The target was bacterial small ribosomal subunit protein bS6: MNKYELALVVNAKIEDDARAAVVEKAKEYVTRAGGTITEVEEWGKKKLAYEIQKMSEGFFYFIQFDASASAPAQIEHKVRIMDNVLRFLCVRKDEA

The starting binder was an antibody Fv: VH: EVTLKESGPALVKPTQTLTLTCTFSGFSLSDPHFGVGWIRQPPGKALEWLANIMHRDAKYYNPSLKNRLTISKDTSKNQVVLTMTNMDPVDTATYYCARVTLLSIDVWGQGTMVTVSS VL: DIQMTQSPSSLSASVGDRVTITCLASEDIDGFLAWYQQKPGKAPKLLIYAASRSYSGVPSRFSGSGSGTDYTLTISSLQPEDFATYYCQQHYYPPLTFGGGTKVEIK

Co-folded model of the target and the binder:
């Protein structure tokens, strides 16, 4: 089991309920890949250094989870095609 | 595995145009999550950001060098090209290409040393 | 442009020492700060992104903190392989400026 963090940037122009649903779906993909979520950190709405899909703002979430080494690829495959996810990044947090 | 490699001349004469190519693998510029950037470092000095190219050909340049820099991509070849005009000895540096995310420059090439002298 | 002022420019320390490096932004960068490690003749390596988040493979002795304009990299117990130059960089908006660097040397 390794420690991972999924950084997620969500479309700022959707309603609060829709945004919450995007985050819950991403969490579902983590658990379906055998991951155990340990923390979800919210940065809130942030200015973007680069325009993404004509958006200048996005909501940032950091989902920390424990999972096997095969989980990141499974999660990334699903998250990459989600509507309203502007960016994501999955980083291994424990040892090199 | 993500890798990036810089190629181009090691020596350029003053006033000439420098052309550097970044060839990368393990990701694609058709992926909206990544971009490619160029950073340089004169010997013994700090890092200086030059330019980024992002998904859909969005381009960002260091304004102090804006009139001298052109960045372009060939997504099918996994290549990014940086052109810098009117080279001067003060432009002598190691030039890096690197993968850019929204939050960081996470994977760097090994760098290529470019010396500008007559 | 956002200026990044890094201090100290150099320091000498012994193995086991706690080392603190600071980075001041000329304006609020809202946590969009990265830290890099560079050894002589090598490319930089990402250590910390988003002010405090460790990148893959980074030892736990490296931690980042700060908000607004003030940011800090801490090495809790310096190891022989940590003698390098460290750079901060803002990722808030272009130009994506770097600090001047902090060289950490063996005492």
């Amino acid at each position: 089991m390794n420690k991972y963090e999924l950084a997620l940037v969500v479309n700022a122009k959707i309603e609060d309920d829709a945004r919450a649903a995007v985050v819950e779906k991403a969490k579902e993909y983590v658990t379906r890949a055998g991951g155990t979520i340990t923390e979800v950190e919210e940065w809130g709405k942030k200015k973007l250094a680069y325009e993404i899909q004509k958006m200048s703002e996005g909501f940032f979430y950091f989902i920390q989870f424990d999972a096997s080494a095969s989980a990141p690829a499974q999660i990334e495959h699903k998250v990459r095609i989600m509507d309203n996810v502007l960016r994501f990044l999955c980083v291994r947090k424990d040892e090199a | 595995e993500v890798t990036l490699k810089e190629s181009g001349p090691a020596l350029v004469k003053p006033t000439q145009t420098l052309t550097l190519t970044c060839t990368f693998s393990g990701f694609s510029l058709s992926d909206p999550h990544f971009g490619v950037g160029w950073i340089r470092q004169p010997p013994g000095k700090a890092l200086e950001w030059l330019a980024n190219i992002m998904h859909r050909d969005a381009k960002y340049y260091n304004p102090s060098l804006k009139n001298r820099l052109t960045i372009s991509k060939d997504t099918s070849k996994n290549q990014v090209v940086l052109t810098m005009t009117n080279m001067d000895p003060v432009d002598t540096a190691t030039y890096y290409c690197a993968r850019v995310t929204l939050l960081s420059i996470d994977v760097w090439g090994q760098g290529t040393m470019v010396t500008v002298s007559s | 442009d956002i200026q990044m002022t890094q201090s100290p420019s150099s320091l000498s320390a012994s193995v086991g020492d706690r080392v603190t490096i600071t980075c001041l932004a000329s304006e609020d960068i809202d946590g969009f700060l990265a830290w890099y490690q560079q050894k002589p003749g090598k490319a930089p390596k990402l250590l910390i992104y988003a002010a405090s988040r460790s990148y893959s493979g980074v030892p736990s002795r490296f931690s980042g903190s700060g908000s607004g304009t003030d940011y800090t990299l801490t090495i809790s117990s310096l190891q022989p392989e940590d003698f390098a130059t460290y750079y901060c960089q803002q990722h808030y908006y272009p130009p994506l400026t770097f600090g001047g660097g902090t060289k950490v040397e063996i005492k």

The site lay mostly across the target's β-strands and neighbouring loops. VH met target Y50, I52, R87 and F88 and formed a salt bridge with R80 on a helix. VL covered target W43 and V91 and paired with the charges of E5, E41 and K46. Both chains reached the exposed rings of target F60 and F62.

All structures and binding effects described here were computed, not measured. Antibody residues are labelled VH or VL and numbered sequentially along each chain. Each mutant was made from, and compared with, the best design at that point, called the parent.

## VL R53L

VL R53, in CDR-L2, formed salt bridges with target E5 and E41 and lay against E5 and F62. With leucine in its place, predicted affinity fell, and the complex could not be modelled with confidence. Leucine offers a nonpolar surface but no charge, so the loss of the salt bridges was a likely cause.

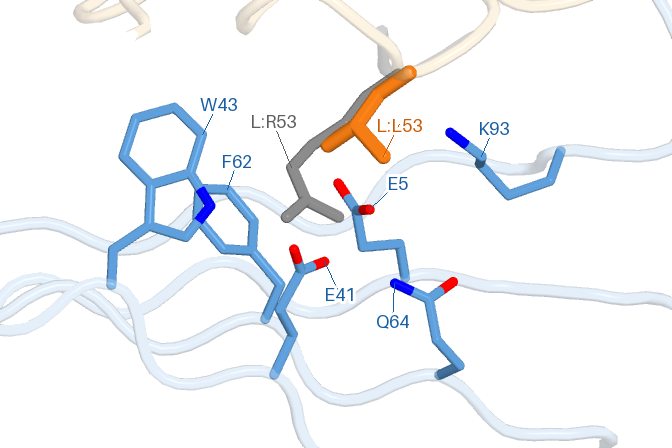
VL R53L is shown near target E5, E41 and F62, with the old side chain gray, the new one orange and target residues blue. These views use one predicted model apiece and draw its polar contacts as dashes; some don't hold up in repeat predictions, and the text doesn't count them.

## VH M54F

VH M54, in CDR-H2, rested against target Y50. Changing it to phenylalanine left predicted affinity about level, and the parent was kept. The new ring also met target Y50, as did VL P94. Either nonpolar side chain seemed adequate beside this tyrosine.

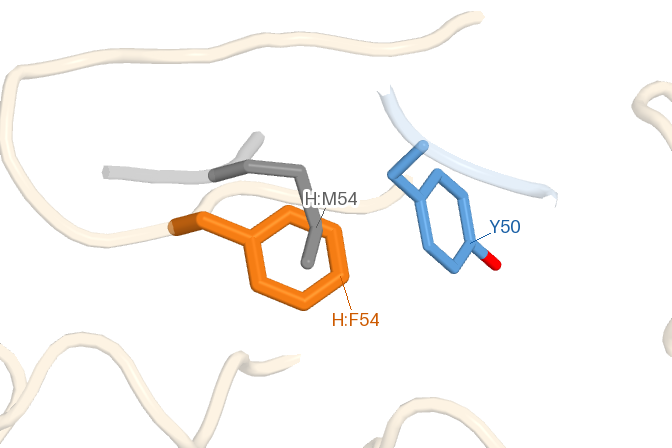
VH M54F is shown beside target Y50.

## VL R53W

Tryptophan replaced the VL arginine that bridged target E5 and E41 and touched F62. The mutation was expected to hurt. No reliable binding arrangement emerged, but a large ring presumably could not make up for leaving the glutamates without their positive partner.

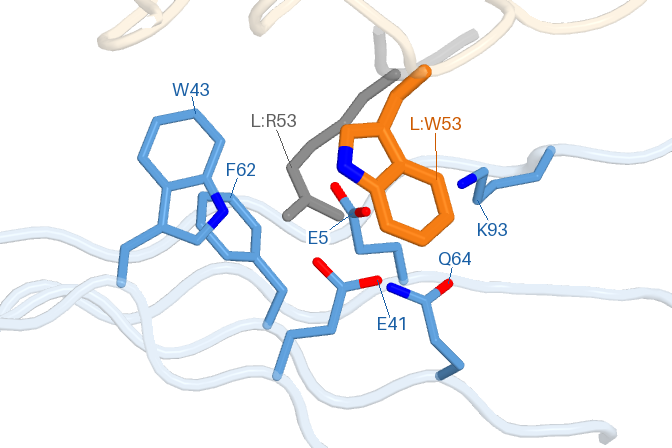
VL R53W appears with target E5, E41, W43 and F62.

## VL R53Y

This mutant put tyrosine at VL 53, in place of the arginine paired with target E5 and E41. Predicted affinity dropped, and the antibody's placement was uncertain. A hydroxyl can donate a hydrogen bond to glutamate, but that was apparently no substitute for a charge.

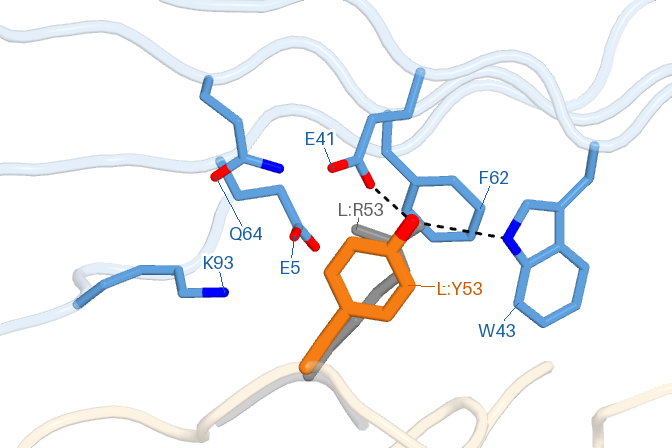
Target E5, E41 and F62 are drawn around VL R53Y.

## VL Y49A

VL Y49, a framework residue, hydrogen-bonded to target E5 and leaned on V91. Cutting it back to alanine lowered predicted affinity and left no dependable model of the contacts. Ring and hydroxyl were removed together, so this mutant alone could not show which mattered.

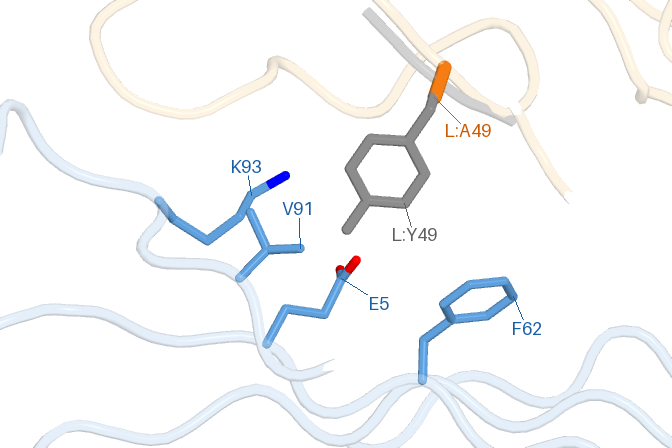
VL Y49A is shown with target E5, F62, V91 and K93.

## VL R53T

Threonine, short and polar, took the place of VL R53 beside target E5, E41 and F62. This was expected to hurt binding, and the modelled complex was too uncertain to interpret. Threonine probably lacked both the reach and the charge to engage the glutamates.

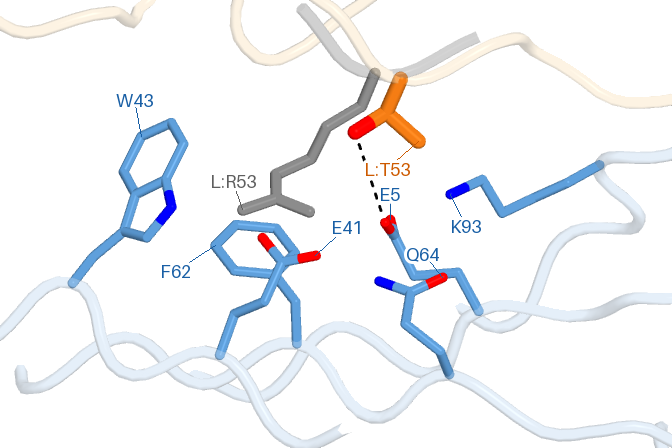
VL R53T appears near target E5, E41 and F62.

## VL R53F

Besides its salt bridges, VL R53 touched target F62, a possible partner for another ring. When it became phenylalanine, predicted affinity fell. The new contacts could not be assigned reliably, though the result suggested that a nonpolar contact alone was insufficient here.

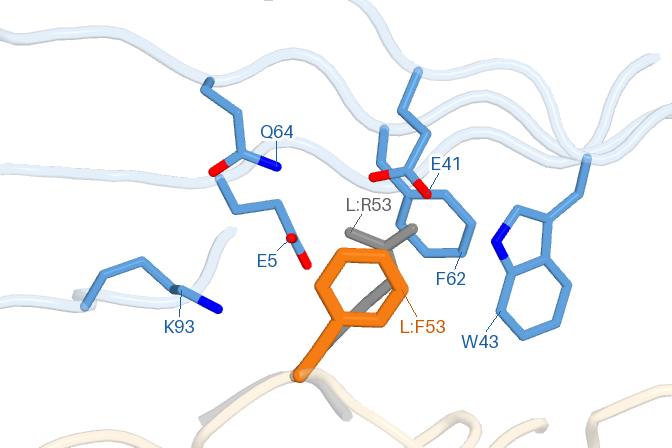
VL R53F is drawn with target F62, E5 and E41.

## VL H91Q

VL H91, in CDR-L3, only grazed target A49 and Y50. Glutamine made little difference to predicted affinity and was not carried forward. It brushed the same residues, while VH M54 lost its contact with target Y50. One loosely engaged polar side chain seemed to have replaced another.

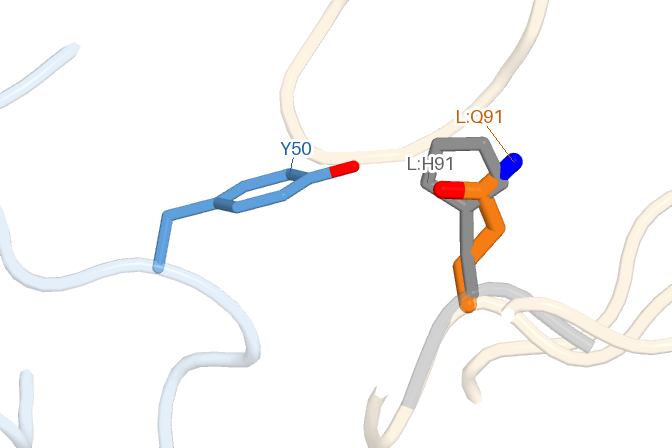
VL H91Q is shown next to target Y50.

## VL Y92M

VL Y92, in CDR-L3, lay along target K47. With methionine there, predicted affinity was essentially unchanged, so the parent stayed. Methionine only skimmed target L48 and A49, but VL P94 gained contact with target Y50. The changes may have offset each other, or both may have mattered little.

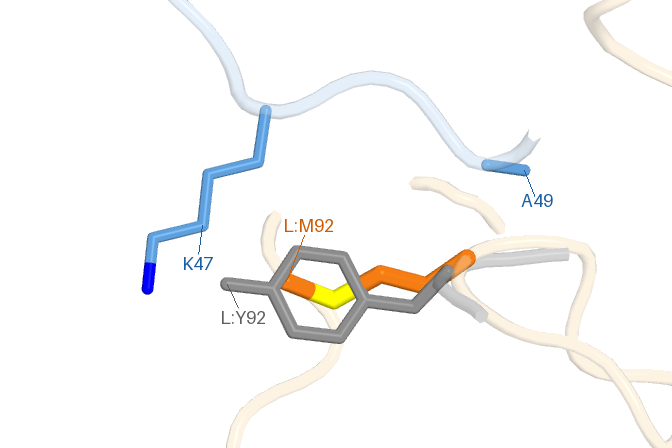
VL Y92M appears with target K47 and A49.

## VL A50W

The methyl group of VL A50, in CDR-L2, sat against target W43. Enlarging this residue to tryptophan was expected to hurt, and no trustworthy complex was obtained. Crowding was a plausible reason, since a position where alanine already reaches the target may have little spare room.

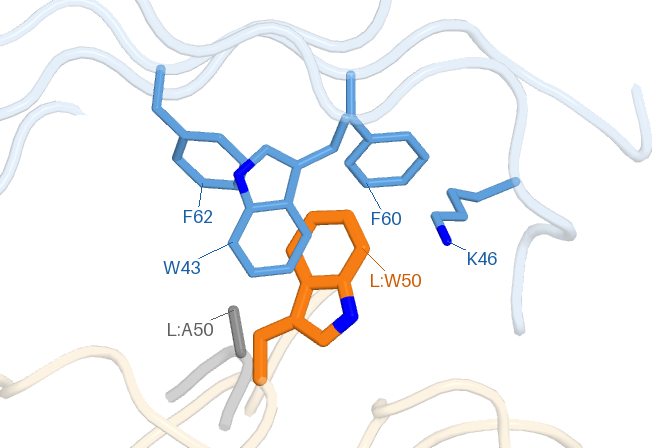
VL A50W is shown among target W43, K46, F60 and F62.

## VL Y49F

Phenylalanine removed only the hydroxyl of VL Y49, which bonded to target E5 while the ring met V91. Predicted affinity held roughly steady, and tyrosine was retained. The new ring touched target L89 and V91. The bond to target E5 disappeared, as did a backbone hydrogen bond from VL S54 to target K93. Read alongside VL Y49A, this suggested that the ring mattered more than the hydroxyl.

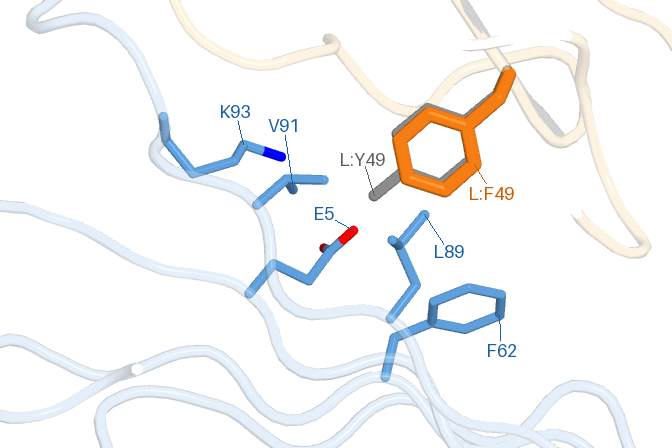
VL Y49F is drawn with target E5, L89, V91 and K93.

## VL R53S

Serine replaced VL R53, the partner of target E5, E41 and F62. Predicted affinity declined, and the binding geometry was unresolved. Aliphatic, aromatic and small polar replacements had all fared worse, pointing to a need for arginine's positive charge and long reach.

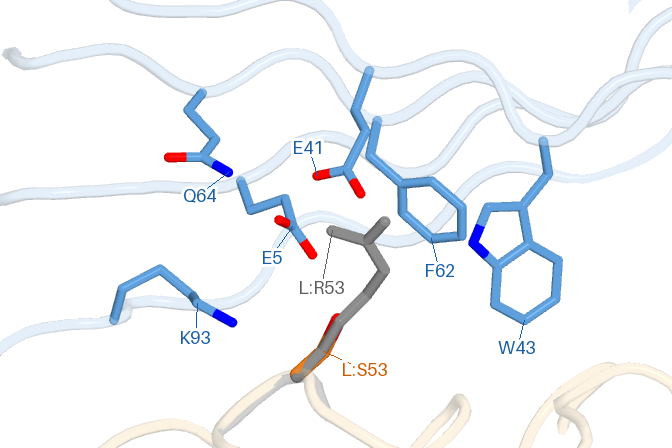
VL R53S is laid onto the parent's pose, near target E5, E41 and F62.

## VH H33N

VH H33, in CDR-H1, lay against target R87 and F88. On mutation to asparagine, predicted affinity rose sharply, and this mutant became the parent.

Asparagine kept both contacts and added a hydrogen bond to the backbone of target F88. Its compact amide may have suited the geometry of that strand better than the histidine ring did. Elsewhere, VH L102 and VL H91 closed against target Y50, the latter also forming a hydrogen bond, so part of the gain may have come from a wider settling of the interface.

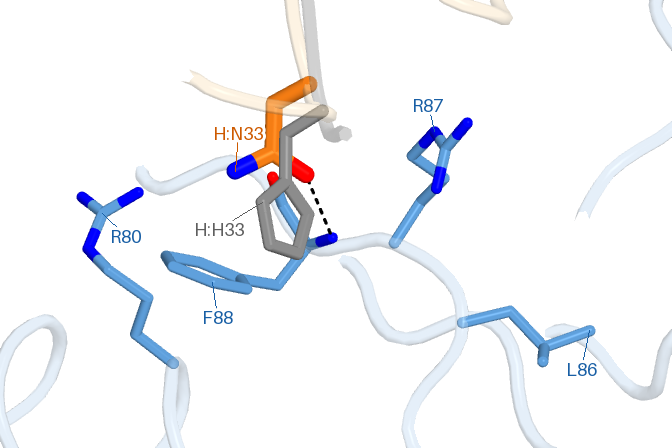
VH H33N is shown with target R80, L86, R87 and F88.

## VH D31M

VH D31, in CDR-H1, formed a salt bridge with target R80. Substituting methionine lowered predicted affinity relative to the new parent. The uncharged side chain made only glancing contact with target R80, and probably offered little in return for the lost charge pair.

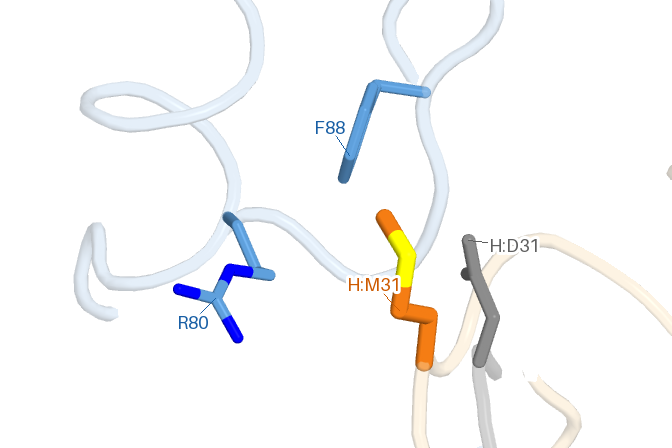
VH D31M appears beside target R80 and F88.

## VH L102F

In the parent carrying VH H33N, the CDR-H3 residue VH L102 touched target Y50 and R87. Phenylalanine there was expected to help greatly, and it was carried forward.

The ring contacted target A7, V9, F60, R87, F88 and L89, a mostly nonpolar patch spanning several strands. Small residues such as alanine and valine can leave a hollow among bulkier neighbours, and the broad ring probably filled this space more completely than leucine had.

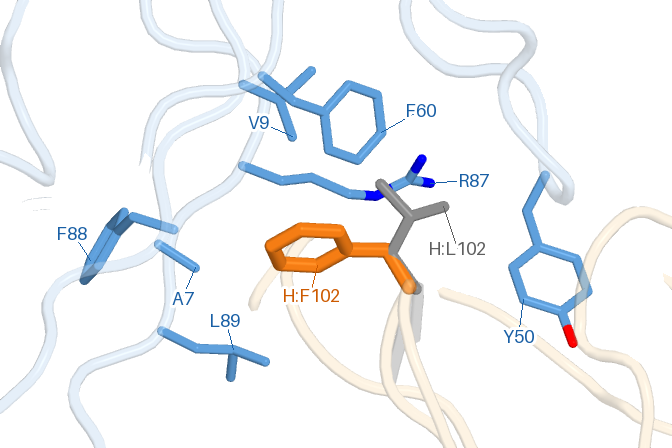
VH L102F is shown among target A7, V9, F60, R87, F88 and L89.

## VH F34Y

VH F34, in CDR-H1, rested on target L89 in this parent. Adding a hydroxyl to make tyrosine had no clear effect on predicted affinity, and phenylalanine stayed. The ring still met target L89, while the hydroxyl apparently found no partner on the target.

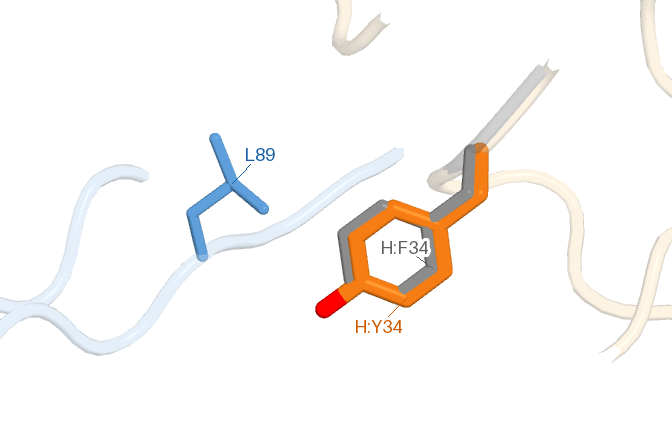
VH F34Y is drawn beside target L89.

## VL F32D

VL F32, in CDR-L1, nestled against target W43, K46 and F60. With aspartate in its place, predicted affinity fell steeply.

Aspartate formed a salt bridge with target K46 but gave up the ring's contacts. Other contacts shifted too: VL H91 lost its hydrogen bond to target Y50, for example, while VL S60 gained one to target E95. The new charge pair, with a lysine already engaged by VL D30, probably could not repay the loss of aromatic packing.

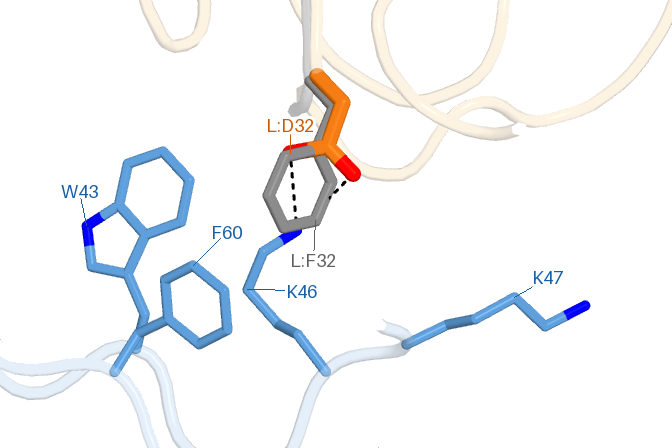
VL F32D appears with target W43, K46, K47 and F60.

## VL Y93S

VL Y93, in CDR-L3, made only marginal contact with target A49. Predicted affinity rose when it became serine, and the mutation was kept. Serine hydrogen-bonded to target K47, and neighbouring VL Y92 gained a backbone hydrogen bond to the same residue. The smaller side chain may have let the loop settle where its polar groups could find partners.

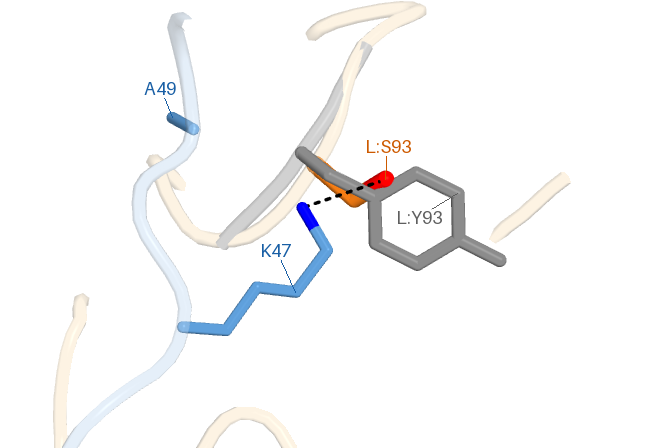
VL Y93S is shown near target K47 and A49.

## The resulting design

The best design carried VH H33N/L102F and VL Y93S, and its predicted affinity was far above that of the start: VH: EVTLKESGPALVKPTQTLTLTCTFSGFSLSDPNFGVGWIRQPPGKALEWLANIMHRDAKYYNPSLKNRLTISKDTSKNQVVLTMTNMDPVDTATYYCARVTFLSIDVWGQGTMVTVSS VL: DIQMTQSPSSLSASVGDRVTITCLASEDIDGFLAWYQQKPGKAPKLLIYAASRSYSGVPSRFSGSGSGTDYTLTISSLQPEDFATYYCQQHYSPPLTFGGGTKVEIK

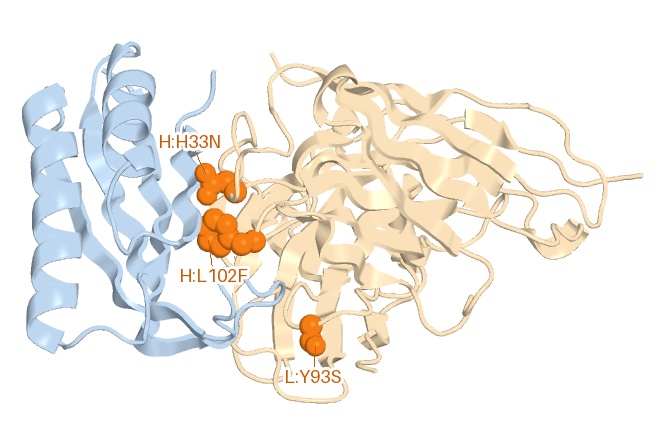
The whole final complex is shown with the target pale blue, the binder pale orange and the side chains that differ from the start as orange spheres.

## What the target wanted

The final interface was modelled with confidence. On the target's nonpolar strand surfaces, the predictions favored aromatic rings: phenylalanine at VH 102 over target A7, V9, F60 and L89, phenylalanine at VL 32 against target W43 and F60, and either tyrosine or phenylalanine at VL 49 beside target V91.

Around those rings they favored complementary charges, with arginine at VL 53 for target E5 and E41 and aspartate at VH 31 for target R80. Compact hydrogen-bonding side chains did well at VH 33, where asparagine reached the backbone of target F88, and at VL 93, where serine engaged target K47. Target Y50 was surrounded by both chains, including VH N52, M54 and Y60 and VL H91 and P94. The substitutions tried at VH 34, VH 54, VL 91 and VL 92 were about neutral, although the last three were tested only in the starting design.

The predictions argued against removing the charge at VL 53 or VH 31, stripping the ring from VL 49, putting a residue as bulky as tryptophan at VL 50, or trading the aromatic contacts of VL 32 for a salt bridge.